# Designing a nanobody against Csx16

The target, CRISPR-associated protein Csx16 from Piscirickettsiaceae: MSTLLVTRHVGTIDWLERQGFRVEKVLQHLDIDSVLTGDKVVGNLPIQLAAEVCEKGGRYFHLEVAVPFEYRGKELSAELLDEFNAQISEFKITRVVDGA

The starting nanobody (VHH): QVQLVESGGGSVQAGGSLRLSCAASGSTSSINQIGWFRQAPGKEREGVAALNLRSGYPYYANSVKGRFTVSLDNAKNTVYLQMNSLKPEDTALYYCAALLPGLFGWPGASRYAYWGQGTQVTVSA

Modelled complex:
Amino acid sequence: MSTLLVTRHVGTIDWLERQGFRVEKVLQHLDIDSVLTGDKVVGNLPIQLAAEVCEKGGRYFHLEVAVPFEYRGKELSAELLDEFNAQISEFKITRVVDGA
Amino acid sequence: QVQLVESGGGSVQAGGSLRLSCAASGSTSSINQIGWFRQAPGKEREGVAALNLRSGYPYYANSVKGRFTVSLDNAKNTVYLQMNSLKPEDTALYYCAALLPGLFGWPGASRYAYWGQGTQVTVSA
Repeated sequence: MSTLLVTRHVGTIDWLERQGFRVEKVLQHLDIDSVLTGDKVVGNLPIQLAAEVCEKGGRYFHLEVAVPFEYRGKELSAELLDEFNAQISEFKITRVVDGA
Repeated sequence: QVQLVESGGGSVQAGGSLRLSCAASGSTSSINQIGWFRQAPGKEREGVAALNLRSGYPYYANSVKGRFTVSLDNAKNTVYLQMNSLKPEDTALYYCAALLPGLFGWPGASRYAYWGQGTQVTVSA
């Protein structure tokens, strides 16, 4: 079981550790075939990919942050993420298809 | 089921100190954060401080930074709020609550559960 962070921002690692996560891998893009049962995936994934994480028995944690325009494209420290009210919610995402 | 009980409130003069306690009991293994909130008459409940129980990382509202300190006593399952240099504007009913499972960061009060009964803090000029 691993905690995978899907991000382009280094400051997110520090912020997650402040929440009690132990980040084991940092990826710019998630390879869905590499997700194992019990893995925790943290990021801002497209909803279909997040649903696939859940289908594989992984846990999806969605990171939300309201980044002000003047900070667009800039590195975000853990302190800035707190200032911008970064939040994580765990979601269990299931596609609406037969076979429930 | 989780139960949170606040204690330690009272009346003090400005410049004084109080220590509030938030004792947790019940099925506490899923609790990752305890938050402190306060509500003065006619005002909305506001977050004051919070402590992540796994990392030990604290949060503070700007109005209390440098004056309040949040801490944990694991042996007693108790979170403390040490309030120093108290001001009349700190007068309020103080609550502790647990952040809902699956949430992280420091969100608003609607994301918290197991609210205690509250303990009154009154700071006279």

Residues are numbered sequentially along each chain, without an antibody numbering scheme. All structures and binding effects here are model predictions, not experimental findings.

The site spans helical target residues R18, Q19 and D82, loop residues G20 and F21, and strand residues F61 and Q87 to E90. The nanobody's CDR2 meets the helices, while CDR3 runs along the strand, with F104 lying among target Q19, F21, F61 and I88. Each mutant is compared with the parent, the best design so far.

## CDR3 and CDR2 across the site

What happens when two CDR3 glycines gain side chains in G102K/G105T?

Prediction: Affinity is expected to fall sharply. In the parent, the G102 backbone hydrogen-bonds to the backbone of target E90, and the G105 backbone to target Q19. The mutant cannot be placed reliably on the target. Side chains may crowd these close approaches or disfavor the loop's shape.

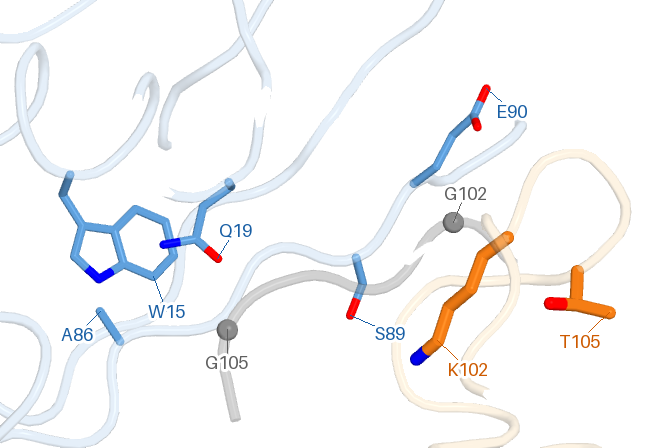
G102K/G105T overlaid on the parent's pose near target Q19 and E90, with old side chains gray, new ones orange and target residues blue. These views use one predicted model apiece and draw its polar contacts as dashes; the description keeps to bonds found in a majority of the models.

How does R54T/L103V, with one substitution in each loop, compare?

Prediction: Predicted affinity is higher, and this mutant becomes the parent. R54 only grazes target G20, whereas the compact T54 packs against it. V103 gives up leucine's packing on target S89, but the nanobody's R111 gains a hydrogen bond to that serine. Either substitution could supply the benefit.

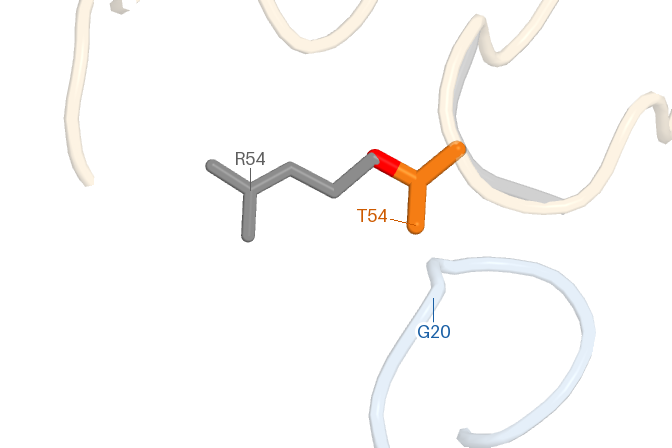
R54T beside target G20.

What does G102S/F104I do in CDR3?

Prediction: It is expected to reduce affinity. S102 loses the backbone bond to target E90. I104 keeps its backbone bond to target I88, but its packing moves from target F61 and I88 toward W15 and L16. In CDR2, Y57 gains packing on target Q19, while N52 loses its hold there and T54 leaves target G20. Hydrophobicity alone may not replace a flat ring, although the serine could also be responsible.

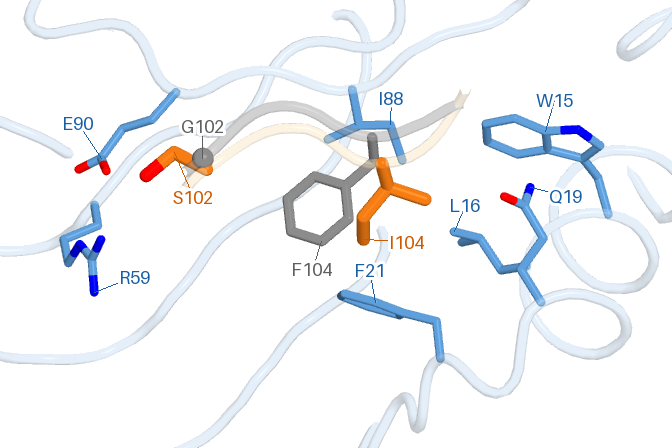
F104I/G102S with target W15, L16, Q19, F21, I88 and E90.

What follows from N52Q/Y57D in CDR2?

Prediction: The pair is predicted to be very harmful, and no dependable pose emerges. The parent's N52 hydrogen-bonds to the backbone of target Q19, while Y57 packs against and hydrogen-bonds to target R18. Glutamine may overshoot the short reach required, and aspartate, though opposite in charge to arginine, lacks tyrosine's length and surface.

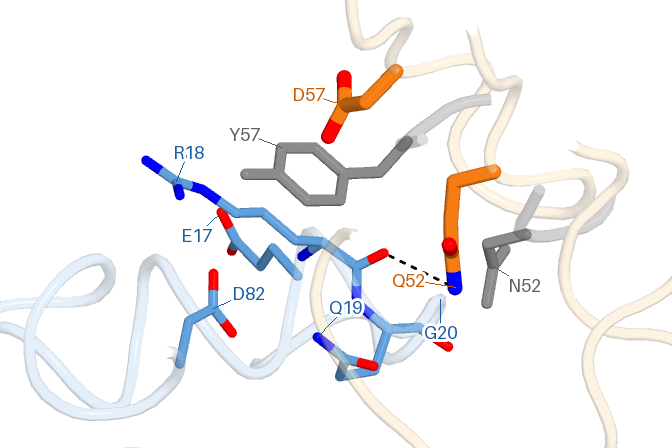
N52Q/Y57D near target R18, Q19 and G20.

How does the CDR3 mutant V103L/P107R fare?

Prediction: Predicted affinity is lower. L103 makes no lasting contact, and R107 trades proline's packing on target Q87 for a faint touch on target D82 and N85. R111 gains contacts with target Q87 and a salt bridge to target E64, but the hydrogen bonds from Y59 to target D82 and from G102 to target E90 disappear. The new contacts apparently fail to compensate.

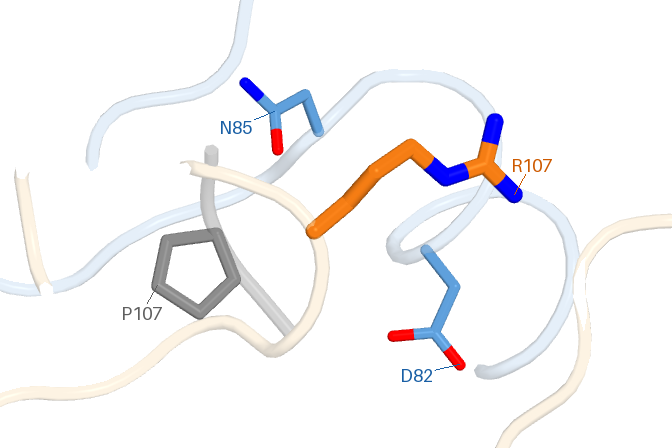
P107R near target D82 and N85, with the parent overlaid on the new pose.

What if both CDR2 tyrosines change, as in Y57E/Y59T?

Prediction: A large drop in affinity is expected. Besides the Y57 contacts with target R18, the parent has Y59 hydrogen-bonding to target Q19 and D82 and packing on D82. The mutant's placement is uncertain. Neither replacement combines a broad ring with a distant hydroxyl, which may be what this helical surface needs.

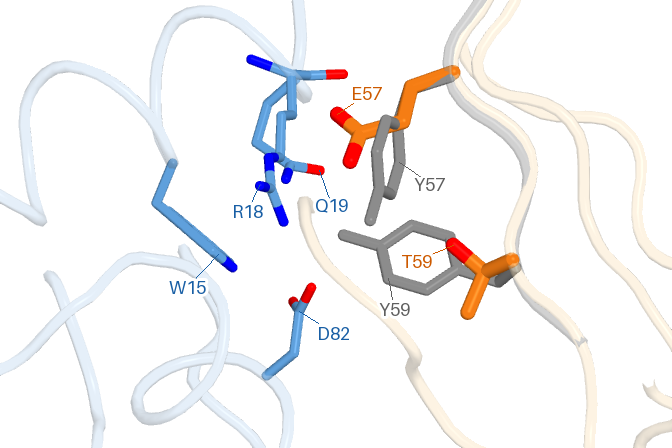
Y59T/Y57E overlaid on the parent's pose near target R18, Q19 and D82.

What is the effect of S55A/G105R, which spans both loops?

Prediction: Predicted affinity is much lower, with no trustworthy pose. Alanine removes the hydroxyl with which S55 hydrogen-bonds to the backbone of target R18. Arginine adds bulk where the G105 backbone approaches target Q19. Either could matter, though a second setback involving G105 suggests little room there.

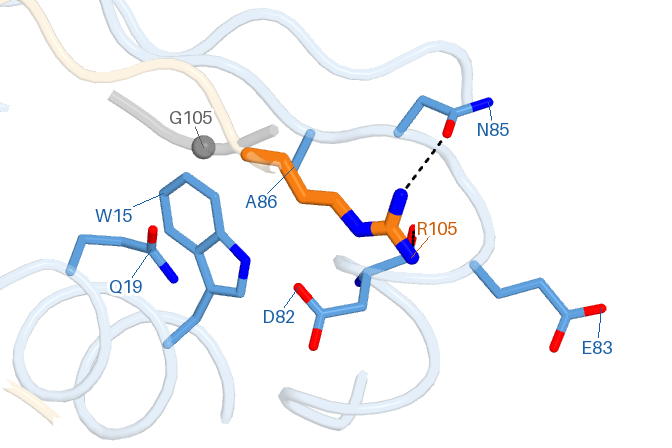
G105R among target W15, Q19, D82 and A86.

## Aromatic contacts and their neighbors

How does V103A/F104R affect the middle of CDR3?

Prediction: It is expected to reduce affinity greatly, and the model finds no convincing complex. V103 only brushes target I88 and S89, so F104R is the likelier cause. It would put a charge where the phenyl ring meets the nonpolar target residues F21, F61 and I88.

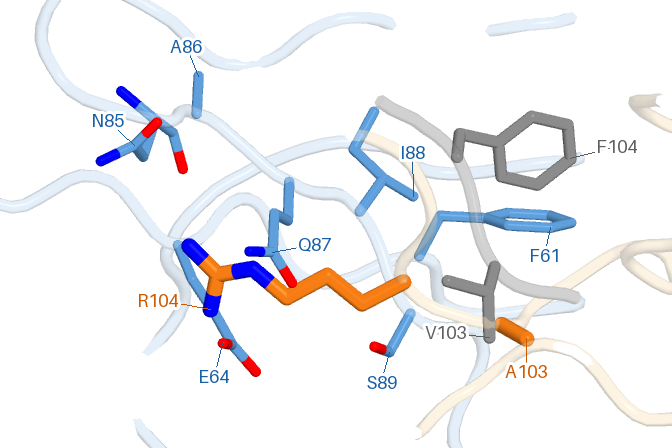
F104R/V103A overlaid on the parent's pose near target F61, I88 and S89.

What do the opposite charges of Y57R/Y59E do in CDR2?

Prediction: They are predicted to be strongly harmful. No reliable pose remains. In the parent's arrangement, R57 would face target R18 and E59 would face target D82, so like-charge repulsion plausibly adds to the loss of both rings.

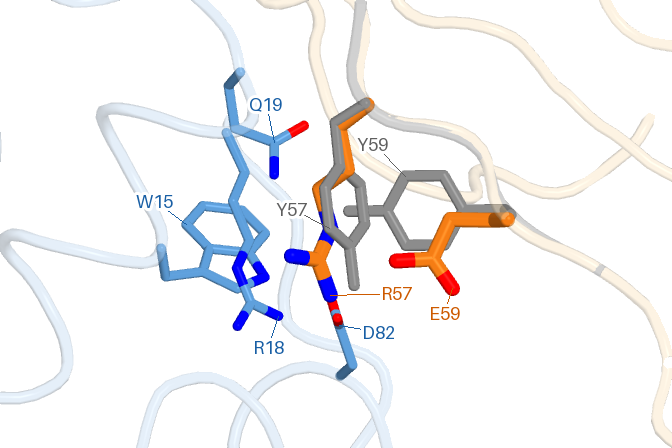
Y57R/Y59E overlaid on the parent's pose near target R18, Q19 and D82.

Where does T54R/V103I stand relative to the parent?

Prediction: Its predicted affinity is lower. The restored arginine only skims target G20, where threonine packs. I103 touches target I88 and S89 as lightly as valine does, and R111 loses its hydrogen bond to target S89. This is consistent with a preference for T54, without isolating it.

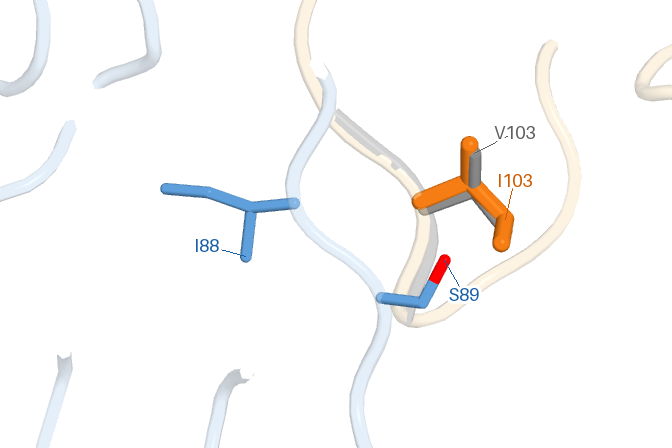
V103I beside target I88 and S89.

What comes of placing an aspartate in each loop with Y59D/F104D?

Prediction: Affinity is expected to be far lower, and the pose is unresolved. D59 would bring negative charge toward target D82 in place of tyrosine's hydrogen bond. D104 would replace ring packing on target F21, F61 and I88 with a short, charged group that is costly to remove from water.

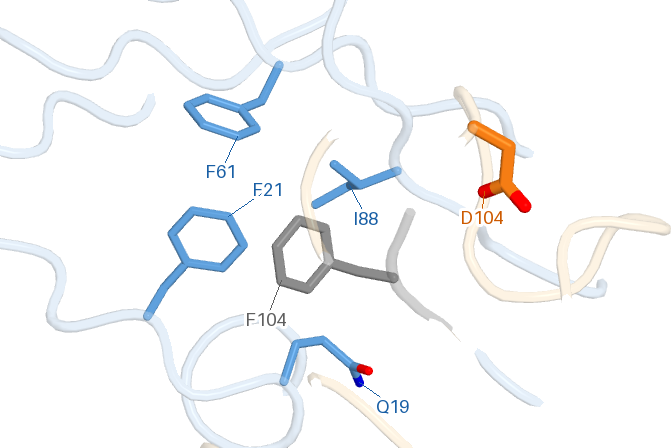
F104D overlaid on the parent's pose among target Q19, F21, F61 and I88.

What about the adjacent CDR3 substitutions F104Y/G105P?

Prediction: Together they are predicted to be very harmful, leaving no credible pose. Tyrosine keeps the ring at 104 but adds a hydroxyl near nonpolar target residues. Proline restricts the backbone and removes its amide hydrogen, which could disrupt the bond between G105 and target Q19.

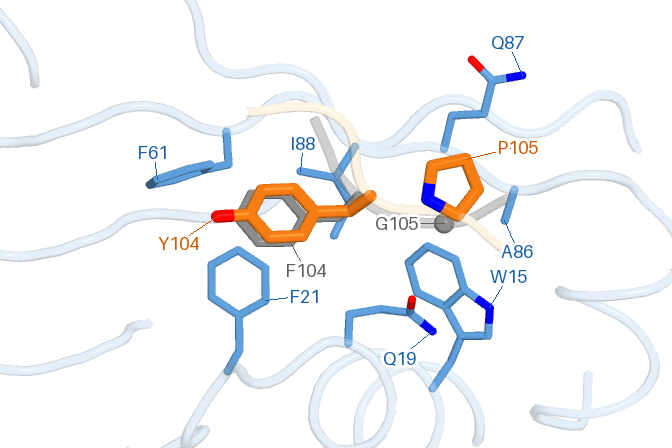
F104Y/G105P near target Q19, F21, F61 and I88.

How do the larger side chains of N52Y/G102R fare?

Prediction: Predicted affinity falls steeply, and the nanobody has no well-defined placement. The parent's N52 bonds to the backbone of target Q19, and G102 to that of target E90. Both short-range contacts may be hard to preserve with added bulk.

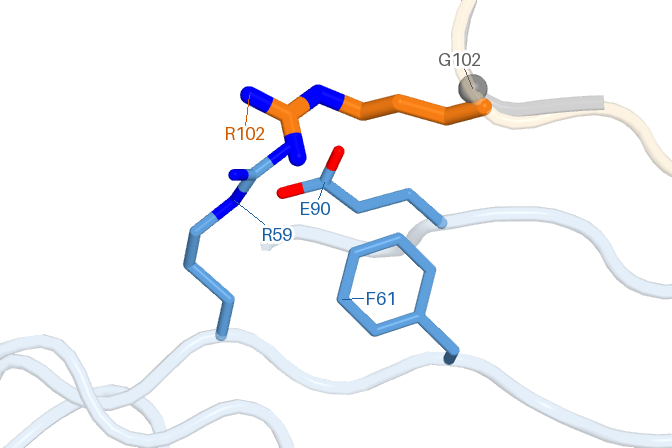
G102R overlaid on the parent's pose near target R59, F61 and E90.

## Along CDR3 and into CDR1

What happens with F104Y/P107G?

Prediction: This pair is expected to reduce affinity. Y104 retains all of phenylalanine's contacts, suggesting that proline is the main problem in F104Y/G105P. G107 loses the packing on target Q87, although R111 now packs against and hydrogen-bonds to that residue. Lost packing or a more flexible loop could explain the decline, but a cost from tyrosine remains possible.

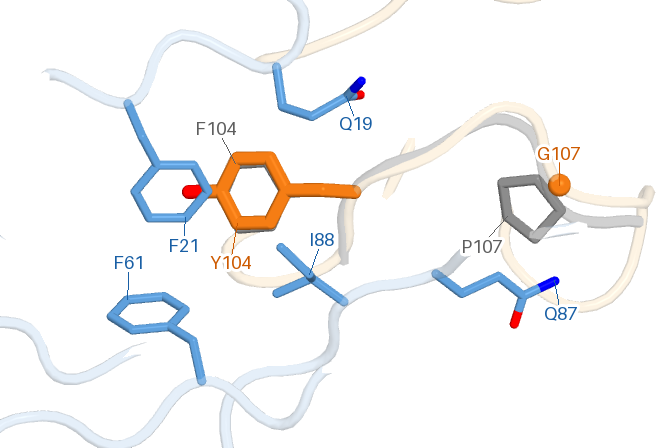
F104Y/P107G with target Q19, F21, F61, Q87 and I88.

What does V103P/R111Y do to CDR3?

Prediction: A large loss of affinity is expected, with no secure pose. V103 has only slight target contact, but proline could distort the backbone between G102 and F104, which both bond to the target strand. Tyrosine also replaces the arginine that hydrogen-bonds to target S89. The two effects cannot be separated.

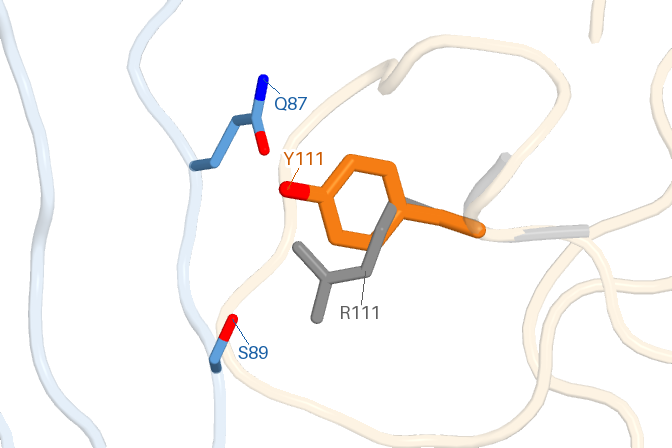
R111Y overlaid on the parent's pose near target Q87 and S89.

How does T28I/L100P, in CDR1 and CDR3, compare?

Prediction: It is expected to enhance affinity, and it becomes the parent. Neither position makes a sustained target contact before or after, so contacts do not explain the gain. Proline might steady CDR3 in a useful shape, but that is conjecture, and I28 could contribute.

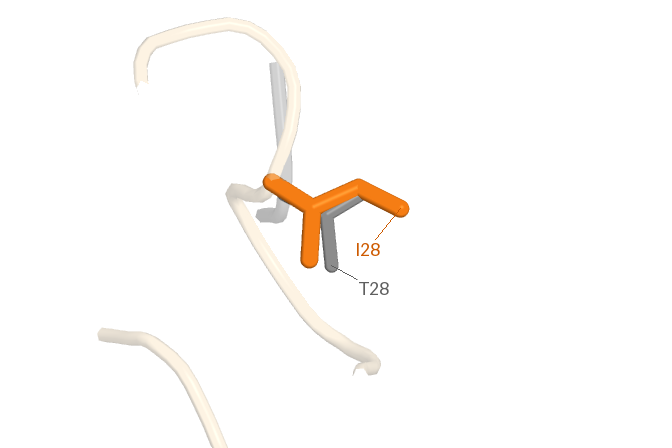
T28I, with no target residue close enough to be drawn.

## What Csx16 wants from a binder

The best design overall carries T28I/R54T/L100P/L103V: QVQLVESGGGSVQAGGSLRLSCAASGSISSINQIGWFRQAPGKEREGVAALNLTSGYPYYANSVKGRFTVSLDNAKNTVYLQMNSLKPEDTALYYCAALPPGVFGWPGASRYAYWGQGTQVTVSA

Its predicted affinity is much higher than that of the starting nanobody, and the modelled interface is of moderate confidence.

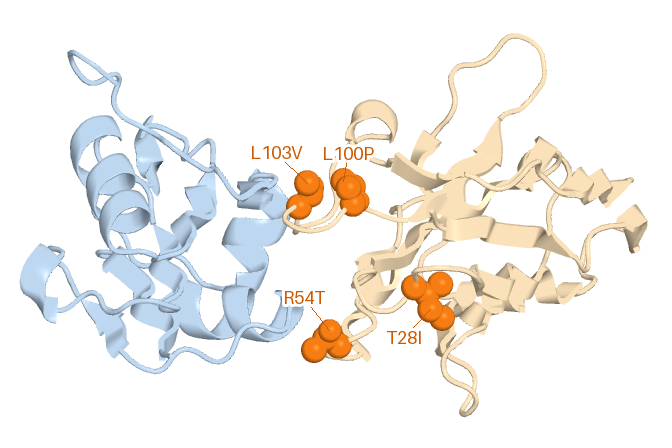
The whole final complex, with the target pale blue, the nanobody pale orange and side chains that differ from the start shown as orange spheres.

Because every mutant carries two substitutions, preferences at single positions are inferences. In CDR3, the predictions favor an aromatic ring at 104, with phenylalanine best supported, against target Q19, F21, F61 and I88. They favor glycines at 102 and 105, where the backbone bonds to target E90 and Q19. Proline at 107 packs on target Q87, arginine at 111 reaches target S89, and valine suffices at 103.

In CDR2, the predictions favor compact polar side chains near the target backbone: N52 at target Q19, T54 at target G20 and S55 at target R18. Tyrosines at 57 and 59 supply both packing and hydrogen bonds to the helices. Away from the contacts, I28 and P100 are favored as a pair.

The predictions argue against charges in place of the three aromatic residues, even a charge that looks complementary. They also disfavor added bulk at 52, 102 or 105, and proline at 103 or 105, where CDR3 lies closely along the target.